# Designing a nanobody against a YwpF-like protein

The target is a YwpF-like protein from Bacillaceae: MKTFKLISLEVLEKYGDELQSKEIDLFDGLIIDREVDSKRWLIECYIPKKNMEFFKEKKSKNQEIVVQVRITKQTNPKATIVAMVRDVNEIEEHMNVILMGNMVNREREQVEKMLQELIEAGYQGESLLNKFKSKNQESFF

The starting nanobody, numbered sequentially rather than by an antibody scheme: QLQLVESGGGLVQAGGSMRLSCAASRNVEGYLLGWHRQAPGKQRELVAKILILPPYYADSVKGRFTISRDNTKNTVYLQMNSLKVEDTAVYYCAARDLETGKYYWGQGTQVTVSS

The two are predicted to dock like this:
Amino acid sequence: MKTFKLISLEVLEKYGDELQSKEIDLFDGLIIDREVDSKRWLIECYIPKKNMEFFKEKKSKNQEIVVQVRITKQTNPKATIVAMVRDVNEIEEHMNVILMGNMVNREREQVEKMLQELIEAGYQGESLLNKFKSKNQESFF
Amino acid sequence: QLQLVESGGGLVQAGGSMRLSCAASRNVEGYLLGWHRQAPGKQRELVAKILILPPYYADSVKGRFTISRDNTKNTVYLQMNSLKVEDTAVYYCAARDLETGKYYWGQGTQVTVSS
């Protein structure tokens, strides 16, 4: 396993007809290459407690989320991960969240364009991500 | 298959300290490791768990218990200080496969705190 510093975390969400990104403040964060064939990337984050309801809902409904992350250096390009919420814990006035998923071998802007096009085609929720994954099946790592 | 073996339990007076150890049969890097306990007549409850970032602790043990892990020894520890009679329970080591959600459990070790 290889551990890297997580510099930033954003969650991509559908709001109405548009894809928007919500930046999540990180008090601390790590991204781990599990060096396996599936669900290769593990993210652990220490973040503000106000995010609790969002992540708890995604975990309880077993819903995937799309996140964009900066790894190691502020100057690195953002990478996109389609992830599941694996654990969510309240810790004092903050919270811990654990995500696990696959990285998309696409530039951030290309991912956003593809997701926006699918939204305009009427896809939403689980069907949106399933369609996105099928269009990018060979690009996940 | 992942096997977990606890050690370090026993009898201790209130106010005392005890350290539990749990040895895993193989590499546990990437597993969410933890300790649970079950007191007589009660449901098993989470005590502490750790991945890499600062651990989670149940409110009842904060400031008194410390979980740690040594991945080079495939071992997780629970340092228990300022023990209370209410801490009397069977303590179980747990490892959770974060991909599948499956738990692996040790056999448990009895901790008895006498007044």

Every structure and every effect on binding described here is a computational prediction, not a measurement.

Trial 1. With tyrosine in place of Leu51 and leucine in place of Tyr56, both in the binder's CDR2, the modelled complex seems more loosely bound than the starting one. Tyr51 rests against target Leu42, Glu44 and Ile98, as the leucine does. Position 56 moves from target Asn89 to Tyr46 and Ile91, and binder Asp59 comes near target Glu92, where like charges may repel. Neither mutation can be blamed alone, and the starting design remains the current lead.

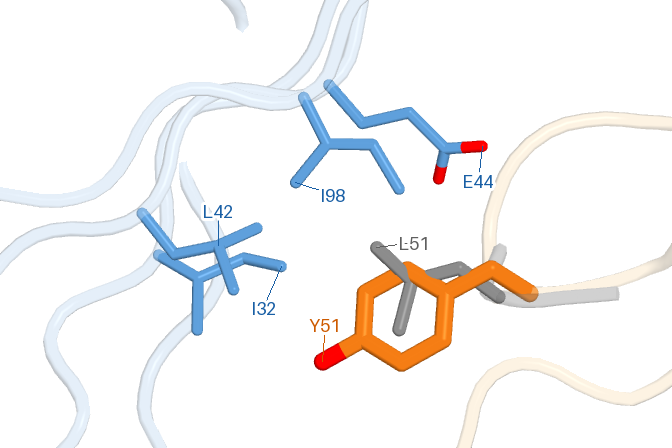
Tyrosine in place of binder Leu51, with the old side chain gray, the new one orange, and target Ile32, Leu42, Glu44 and Ile98 blue. Only one of the repeated predictions is pictured each time, with dashes for its possible hydrogen bonds; only those that persist from model to model count as bonds in the text.

Trial 2. Serine in place of Leu53 and leucine in place of Pro55 in the binder's CDR2 are expected to lower affinity greatly. In the current lead, Leu53 nestles against target Asp28, Leu30, Glu44 and Cys45, while Pro55 only grazes target Ile91. The variant cannot be placed reliably on the target. Serine may be too small for that site, and removing proline may loosen the loop.

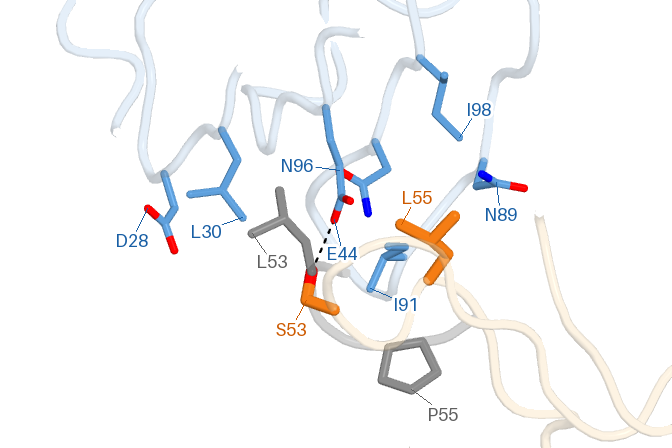
Serine in place of Leu53 and leucine in place of Pro55, near target Asp28, Leu30, Glu44 and Ile91.

Trial 3. Tyrosine in place of Gly30 in CDR1, with tryptophan in place of Glu99 in CDR3, likely leaves predicted complex formation about the same. Tyr30 adds packing against target Met1 and Ile32 and a hydrogen bond to Thr3. Trp99 spreads over target Met1, Arg34, Arg40, Leu42 and Met100, but gives up glutamate's salt bridge to Arg34 and backbone hydrogen bond to Arg86. Gains and losses may cancel, and neither mutation is kept.

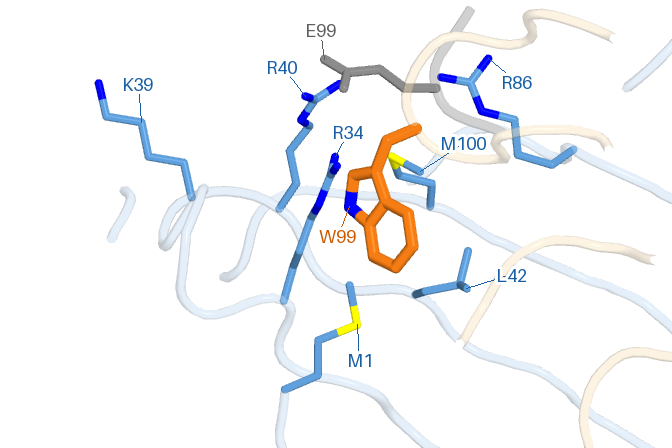
Tryptophan in place of Glu99, near target Met1, Arg34, Arg40, Leu42, Arg86 and Met100.

Trial 4. Introducing aspartate in place of Glu29 in CDR1 and arginine in place of Ile52 in CDR2 is predicted to raise binding. Position 29 still touches target Met1. Arg52 preserves isoleucine's packing against target Leu30 and Ile32 and its backbone hydrogen bond to Glu44, while its polar tip adds a hydrogen bond to target Thr3. That bond may help, although its effect is not isolated. Both mutations enter the current lead.

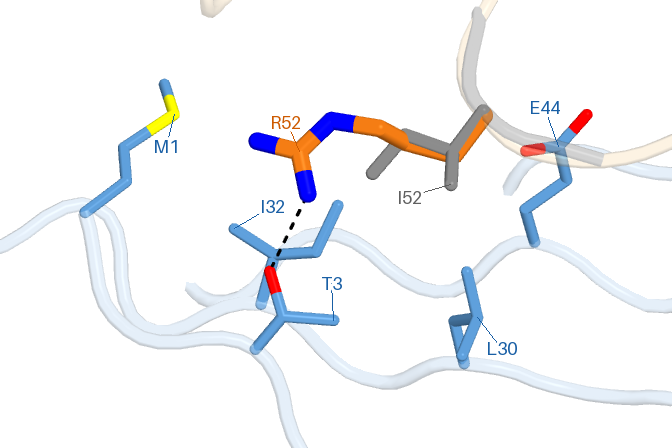
Arginine in place of Ile52, near target Thr3, Leu30, Ile32 and Glu44.

Trial 5. The variant with tyrosine in place of both Lys49 and Arg52 in CDR2 is predicted to bind worse. Tyr49 trades a salt bridge to target Asp87 and a hydrogen bond to Asn89 for packing against Asn89, Ile91 and Asn96. Tyr52 loses target Thr3 and Leu30 while reaching Met1 and Leu42. The binder shifts, and its Leu51 and Leu98 leave target Leu42, so the new packing may not repay what is lost.

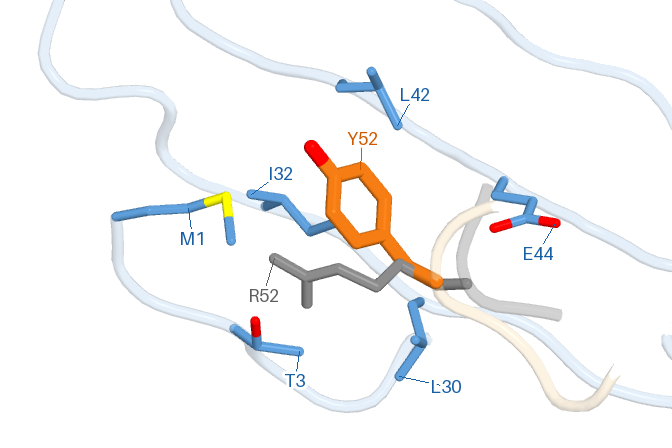
Tyrosine in place of Arg52, near target Met1, Thr3, Leu30, Ile32 and Leu42.

Trial 6. Histidine in place of Leu51 and valine in place of Leu53 leave the binder's predicted hold far looser than that of the current lead. The two leucines cover target strand residues including Leu30, Leu42, Glu44 and Ile98. No dependable arrangement emerges for the variant, but a polar ring and a shorter side chain plausibly cover this surface poorly.

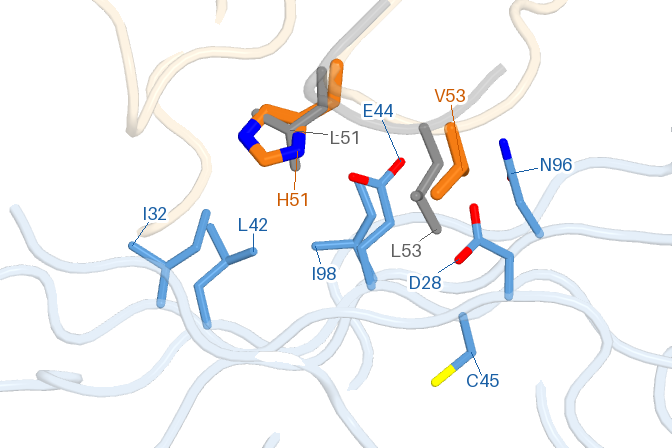
Histidine in place of Leu51 and valine in place of Leu53, near target Asp28, Leu42, Glu44 and Ile98.

Trial 7. With aspartate in place of binder Lys49 and glutamine in place of Glu99, the modelled complex seems much more loosely bound. In the current lead, Lys49 pairs with target Asp87, and Glu99 with target Arg34 and Arg40. The variant's placement is uncertain, but aspartate could repel Asp87, and neutral glutamine cannot form salt bridges.

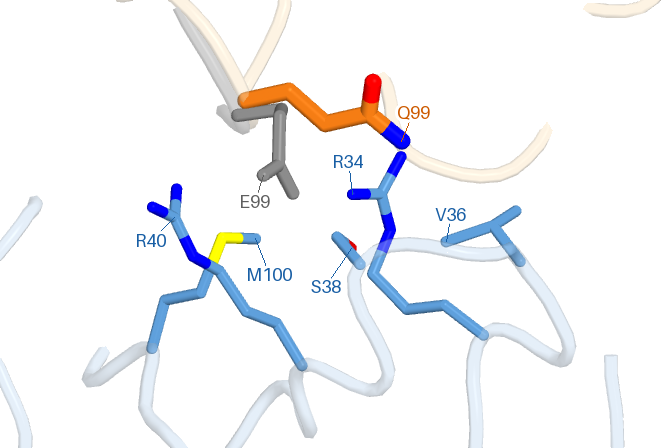
Glutamine in place of Glu99, laid onto the earlier design's pose, near target Arg34, Ser38, Arg40 and Met100.

Trial 8. Phenylalanine in place of both Asp97 and Leu98 in the binder's CDR3 is expected to lower affinity sharply. Asp97 has no lasting contact in the current lead, whereas Leu98 lies against target Leu42 and Ile98 and makes a backbone hydrogen bond to Arg86. Two bulky rings may distort the loop, though there is no trustworthy model of their contacts.

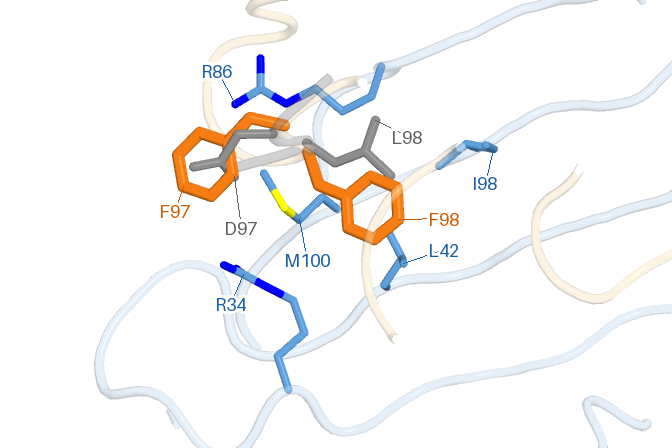
Phenylalanine in place of Asp97 and Leu98, near target Arg34, Leu42, Arg86 and Ile98.

Trial 9. Asparagine in place of Lys49, with tyrosine in place of Arg96 in CDR3, is predicted to strongly disfavor complex formation. Asn49 only brushes target Asp87 and Asn89, both of which lysine bonds to, and Tyr96 loses arginine's hydrogen bond to the backbone of target Arg86. Binder Glu99 also loses its salt bridge to target Arg40, while gaining a backbone bond to Lys39. Long, positive side chains appear better suited here.

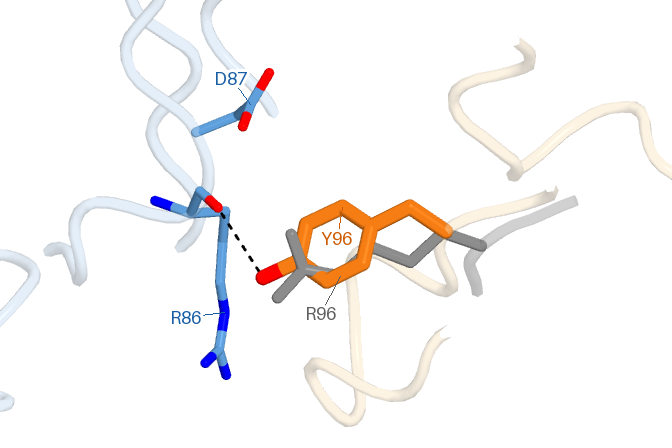
Tyrosine in place of Arg96, near target Arg86 and Asp87.

Trial 10. Introducing isoleucine in place of Leu32 in CDR1 and valine in place of Arg52 is predicted to lower binding greatly. Binder position 32 keeps its contacts with target Asp87 and Ile98. Val52 retains target Leu30 and Glu44 but misses Thr3 and Ile32. Binder Leu51 and Glu99 also lose target Leu42 and Arg40, respectively, suggesting a disturbance that spreads beyond the mutated sites.

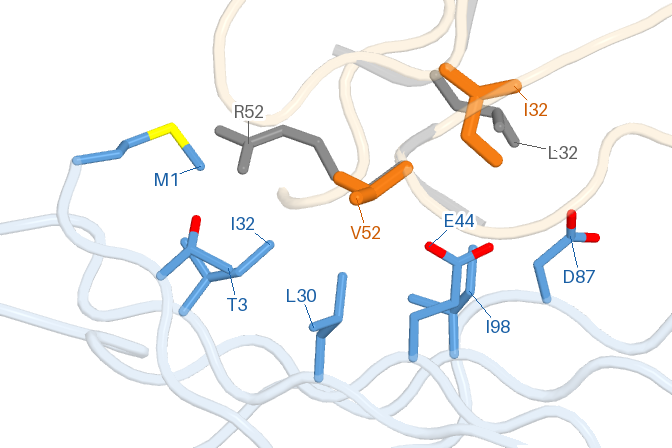
Valine in place of Arg52 and isoleucine in place of Leu32, near target Thr3, Leu30, Ile32, Asp87 and Ile98.

Trial 11. The variant with tyrosine in place of binder Gly30 and histidine in place of Leu51 is expected to bind far worse. Tyr30 reaches target Met1 and Arg34, and His51 keeps leucine's partners while adding a hydrogen bond to target Glu44. However, binder Arg52 loses its bond to target Thr3, and CDR3 loses packing against target Leu42 and Arg40. One new hydrogen bond may not repay burying a polar ring among hydrophobic residues.

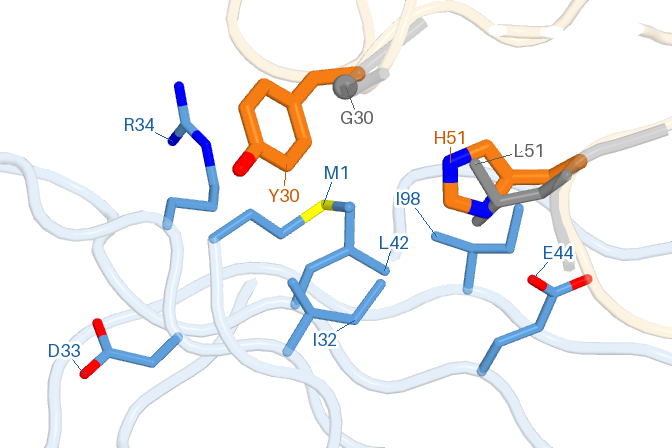
Histidine in place of Leu51 and tyrosine in place of Gly30, near target Met1, Arg34, Leu42, Glu44 and Ile98.

Trial 12. Phenylalanine in place of Leu51, with glutamate in place of Gly101 in CDR3, leaves the binder's predicted hold tighter. Phe51 keeps target Leu42, Glu44 and Ile98 and extends to Ile32, covering more hydrophobic surface. Glu101 makes a salt bridge with target Arg86, where glycine has no steady partner. Either mutation or both may be responsible, and both join the current lead.

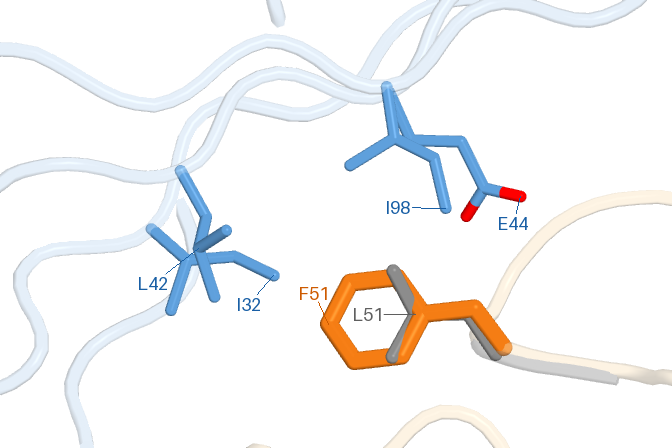
Phenylalanine in place of Leu51, near target Ile32, Leu42, Glu44 and Ile98.

Trial 13. With tryptophan in place of binder Leu32 and asparagine in place of Asp97, the modelled complex seems far more loosely bound. Trp32 turns glancing contacts into packing against target Asp87, Asn96 and Ile98, plus a hydrogen bond to Asp87. Asn97 forfeits the salt bridge that Asp97 now makes with target Arg34. Binder Arg96 and Leu98 both lose their hydrogen bonds to target Arg86, suggesting that CDR3 is less well seated.

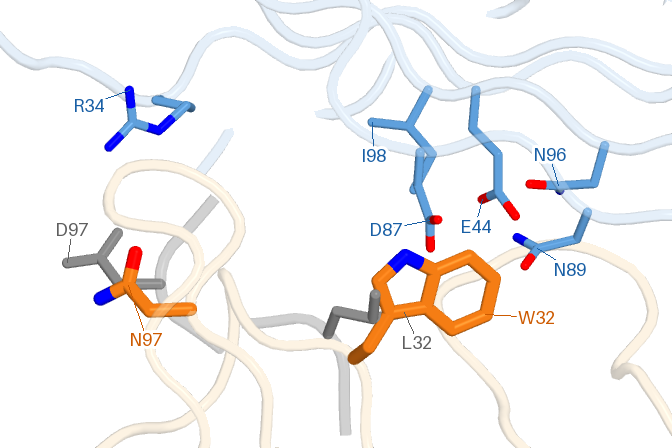
Tryptophan in place of Leu32 and asparagine in place of Asp97, near target Arg34, Asp87, Asn96 and Ile98.

Trial 14. Isoleucine in place of Leu32 and glutamate in place of Lys102 in the binder are expected to leave affinity essentially intact. The isoleucine sits more snugly against target Asp87 and Ile98, while position 102 in CDR3 has no stable contact with either charge. Neither mutation is kept. The tolerance of isoleucine here points to Val52 as the likelier problem in trial 10.

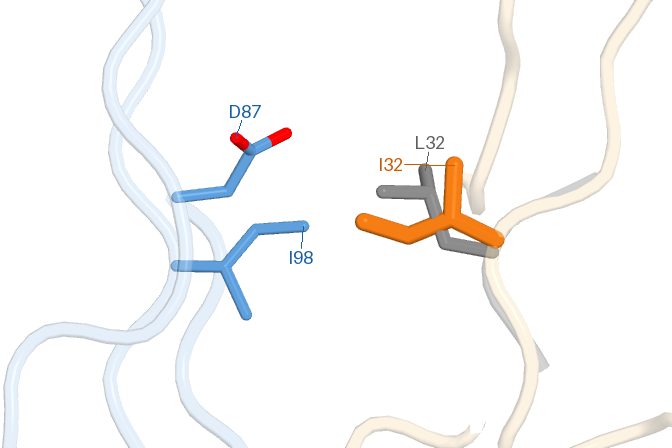
Isoleucine in place of Leu32, near target Asp87 and Ile98.

Trial 15. Phenylalanine in place of binder Leu32, with lysine in place of Leu53, is predicted to disfavor complex formation heavily. The variant finds no convincing position on the target. Lysine might seem suited to target Asp28 and Glu44, but the leucine it replaces also covers target Leu30 and Cys45, where charge may be costly. Crowding by Phe32 could also contribute.

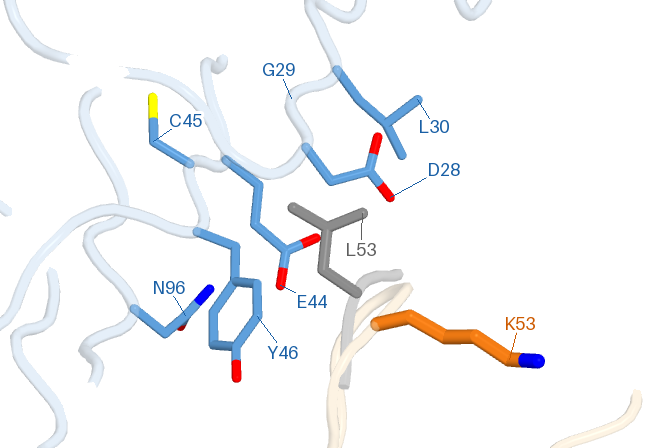
Lysine in place of Leu53, near target Asp28, Leu30, Glu44 and Cys45.

Trial 16. Introducing phenylalanine in place of binder Asp29 and asparagine in place of Arg52 is predicted to leave binding about unchanged. Phe29 still meets target Met1. Asn52 keeps target Leu30 and the backbone bond to Glu44, but loses Thr3 and Ile32. Arginine's extra contacts are therefore either dispensable here or offset by Phe29, and the contacts alone do not distinguish these explanations. The current lead stands.

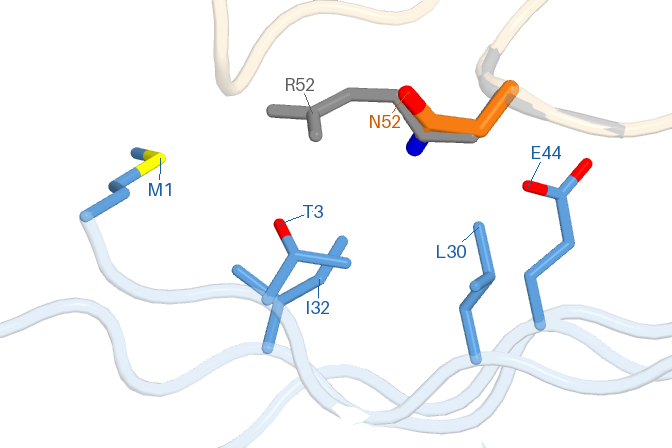
Asparagine in place of Arg52, near target Thr3, Leu30, Ile32 and Glu44.

Trial 17. The variant with tyrosine in place of binder Phe51 and tryptophan in place of Glu99 is predicted to bind better. Tyr51 keeps target Ile32, Leu42 and Glu44 but leaves Ile98. Trp99 exchanges salt bridges to target Arg34 and Arg40 for broad packing across Met1, Ile32, Arg34, Leu42 and Met100. Unlike in trial 3, it retains the backbone bond to target Arg86 and adds hydrogen bonds with Arg40. This may explain the different result, though the surrounding sequence also differs. Both mutations are carried forward.

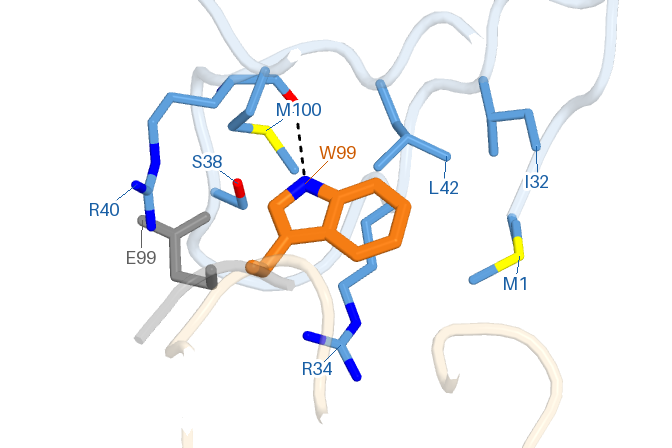
Tryptophan in place of Glu99, near target Met1, Ile32, Arg34, Arg40, Leu42 and Met100.

Trial 18. Valine in place of Arg52 and histidine in place of Leu53 leave the binder's predicted hold much looser. His53 gains hydrogen bonds to target Asp28 and Glu44 but loses contact with Cys45. Val52 keeps only target Leu30, losing even its backbone bond to Glu44. The new polar contacts apparently fail to make up for these losses, and the current lead stands.

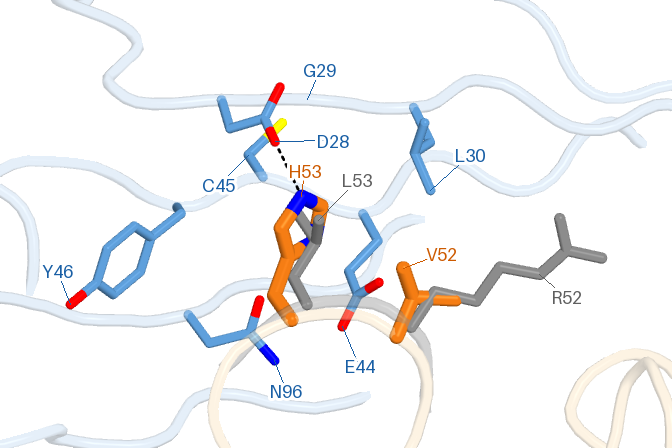
Histidine in place of Leu53 and valine in place of Arg52, near target Asp28, Leu30, Glu44 and Cys45.

The best design comes from trial 17 and differs from the start by Asp29, Tyr51, Arg52, Trp99 and Glu101. It is predicted to bind far better than the starting nanobody, and its interface is modelled with confidence.

Its sequence is: QLQLVESGGGLVQAGGSMRLSCAASRNVDGYLLGWHRQAPGKQRELVAKIYRLPPYYADSVKGRFTISRDNTKNTVYLQMNSLKVEDTAVYYCAARDLWTEKYYWGQGTQVTVSS

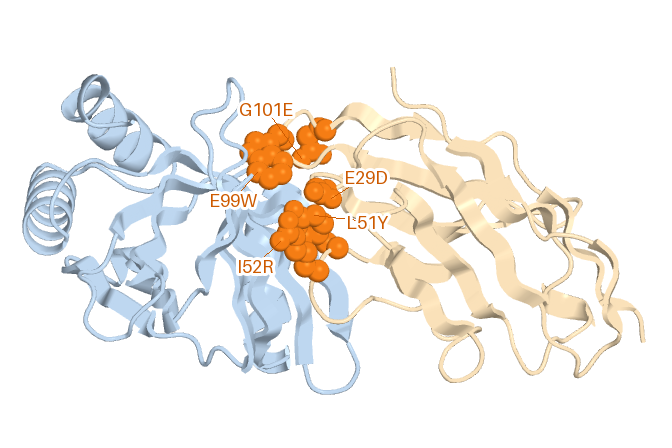
The whole final complex, with the target pale blue, the binder pale orange and the side chains that differ from the start as orange spheres.

The predictions favor a binder whose CDR2 covers the target's strands around Leu30, Ile32 and Leu42, with binder positions 52 and 53 making backbone hydrogen bonds to target Glu44. Leucine suits position 53, and phenylalanine or tyrosine at 51 appears in the strongest predicted designs, although tyrosine is no guarantee of a gain. Arginine suits position 52, with asparagine tolerated in one pairing.

Around target Asp87, the predictions favor long, positive side chains at binder positions 49 and 96. In the rest of CDR3, they favor acids at 97 and 101 facing target Arg34 and Arg86, leucine at 98, and a tryptophan at 99 that packs broadly while keeping its backbone bond to target Arg86.

The predictions argue against replacing binder Leu53 or Lys49, against histidine at 51 or valine at 52, and against large rings at 32, 97 or 98. Because every mutation is tested with a partner, these preferences are inferences. Overall, they favor adding contacts while preserving the existing backbone hydrogen bonds and central packing.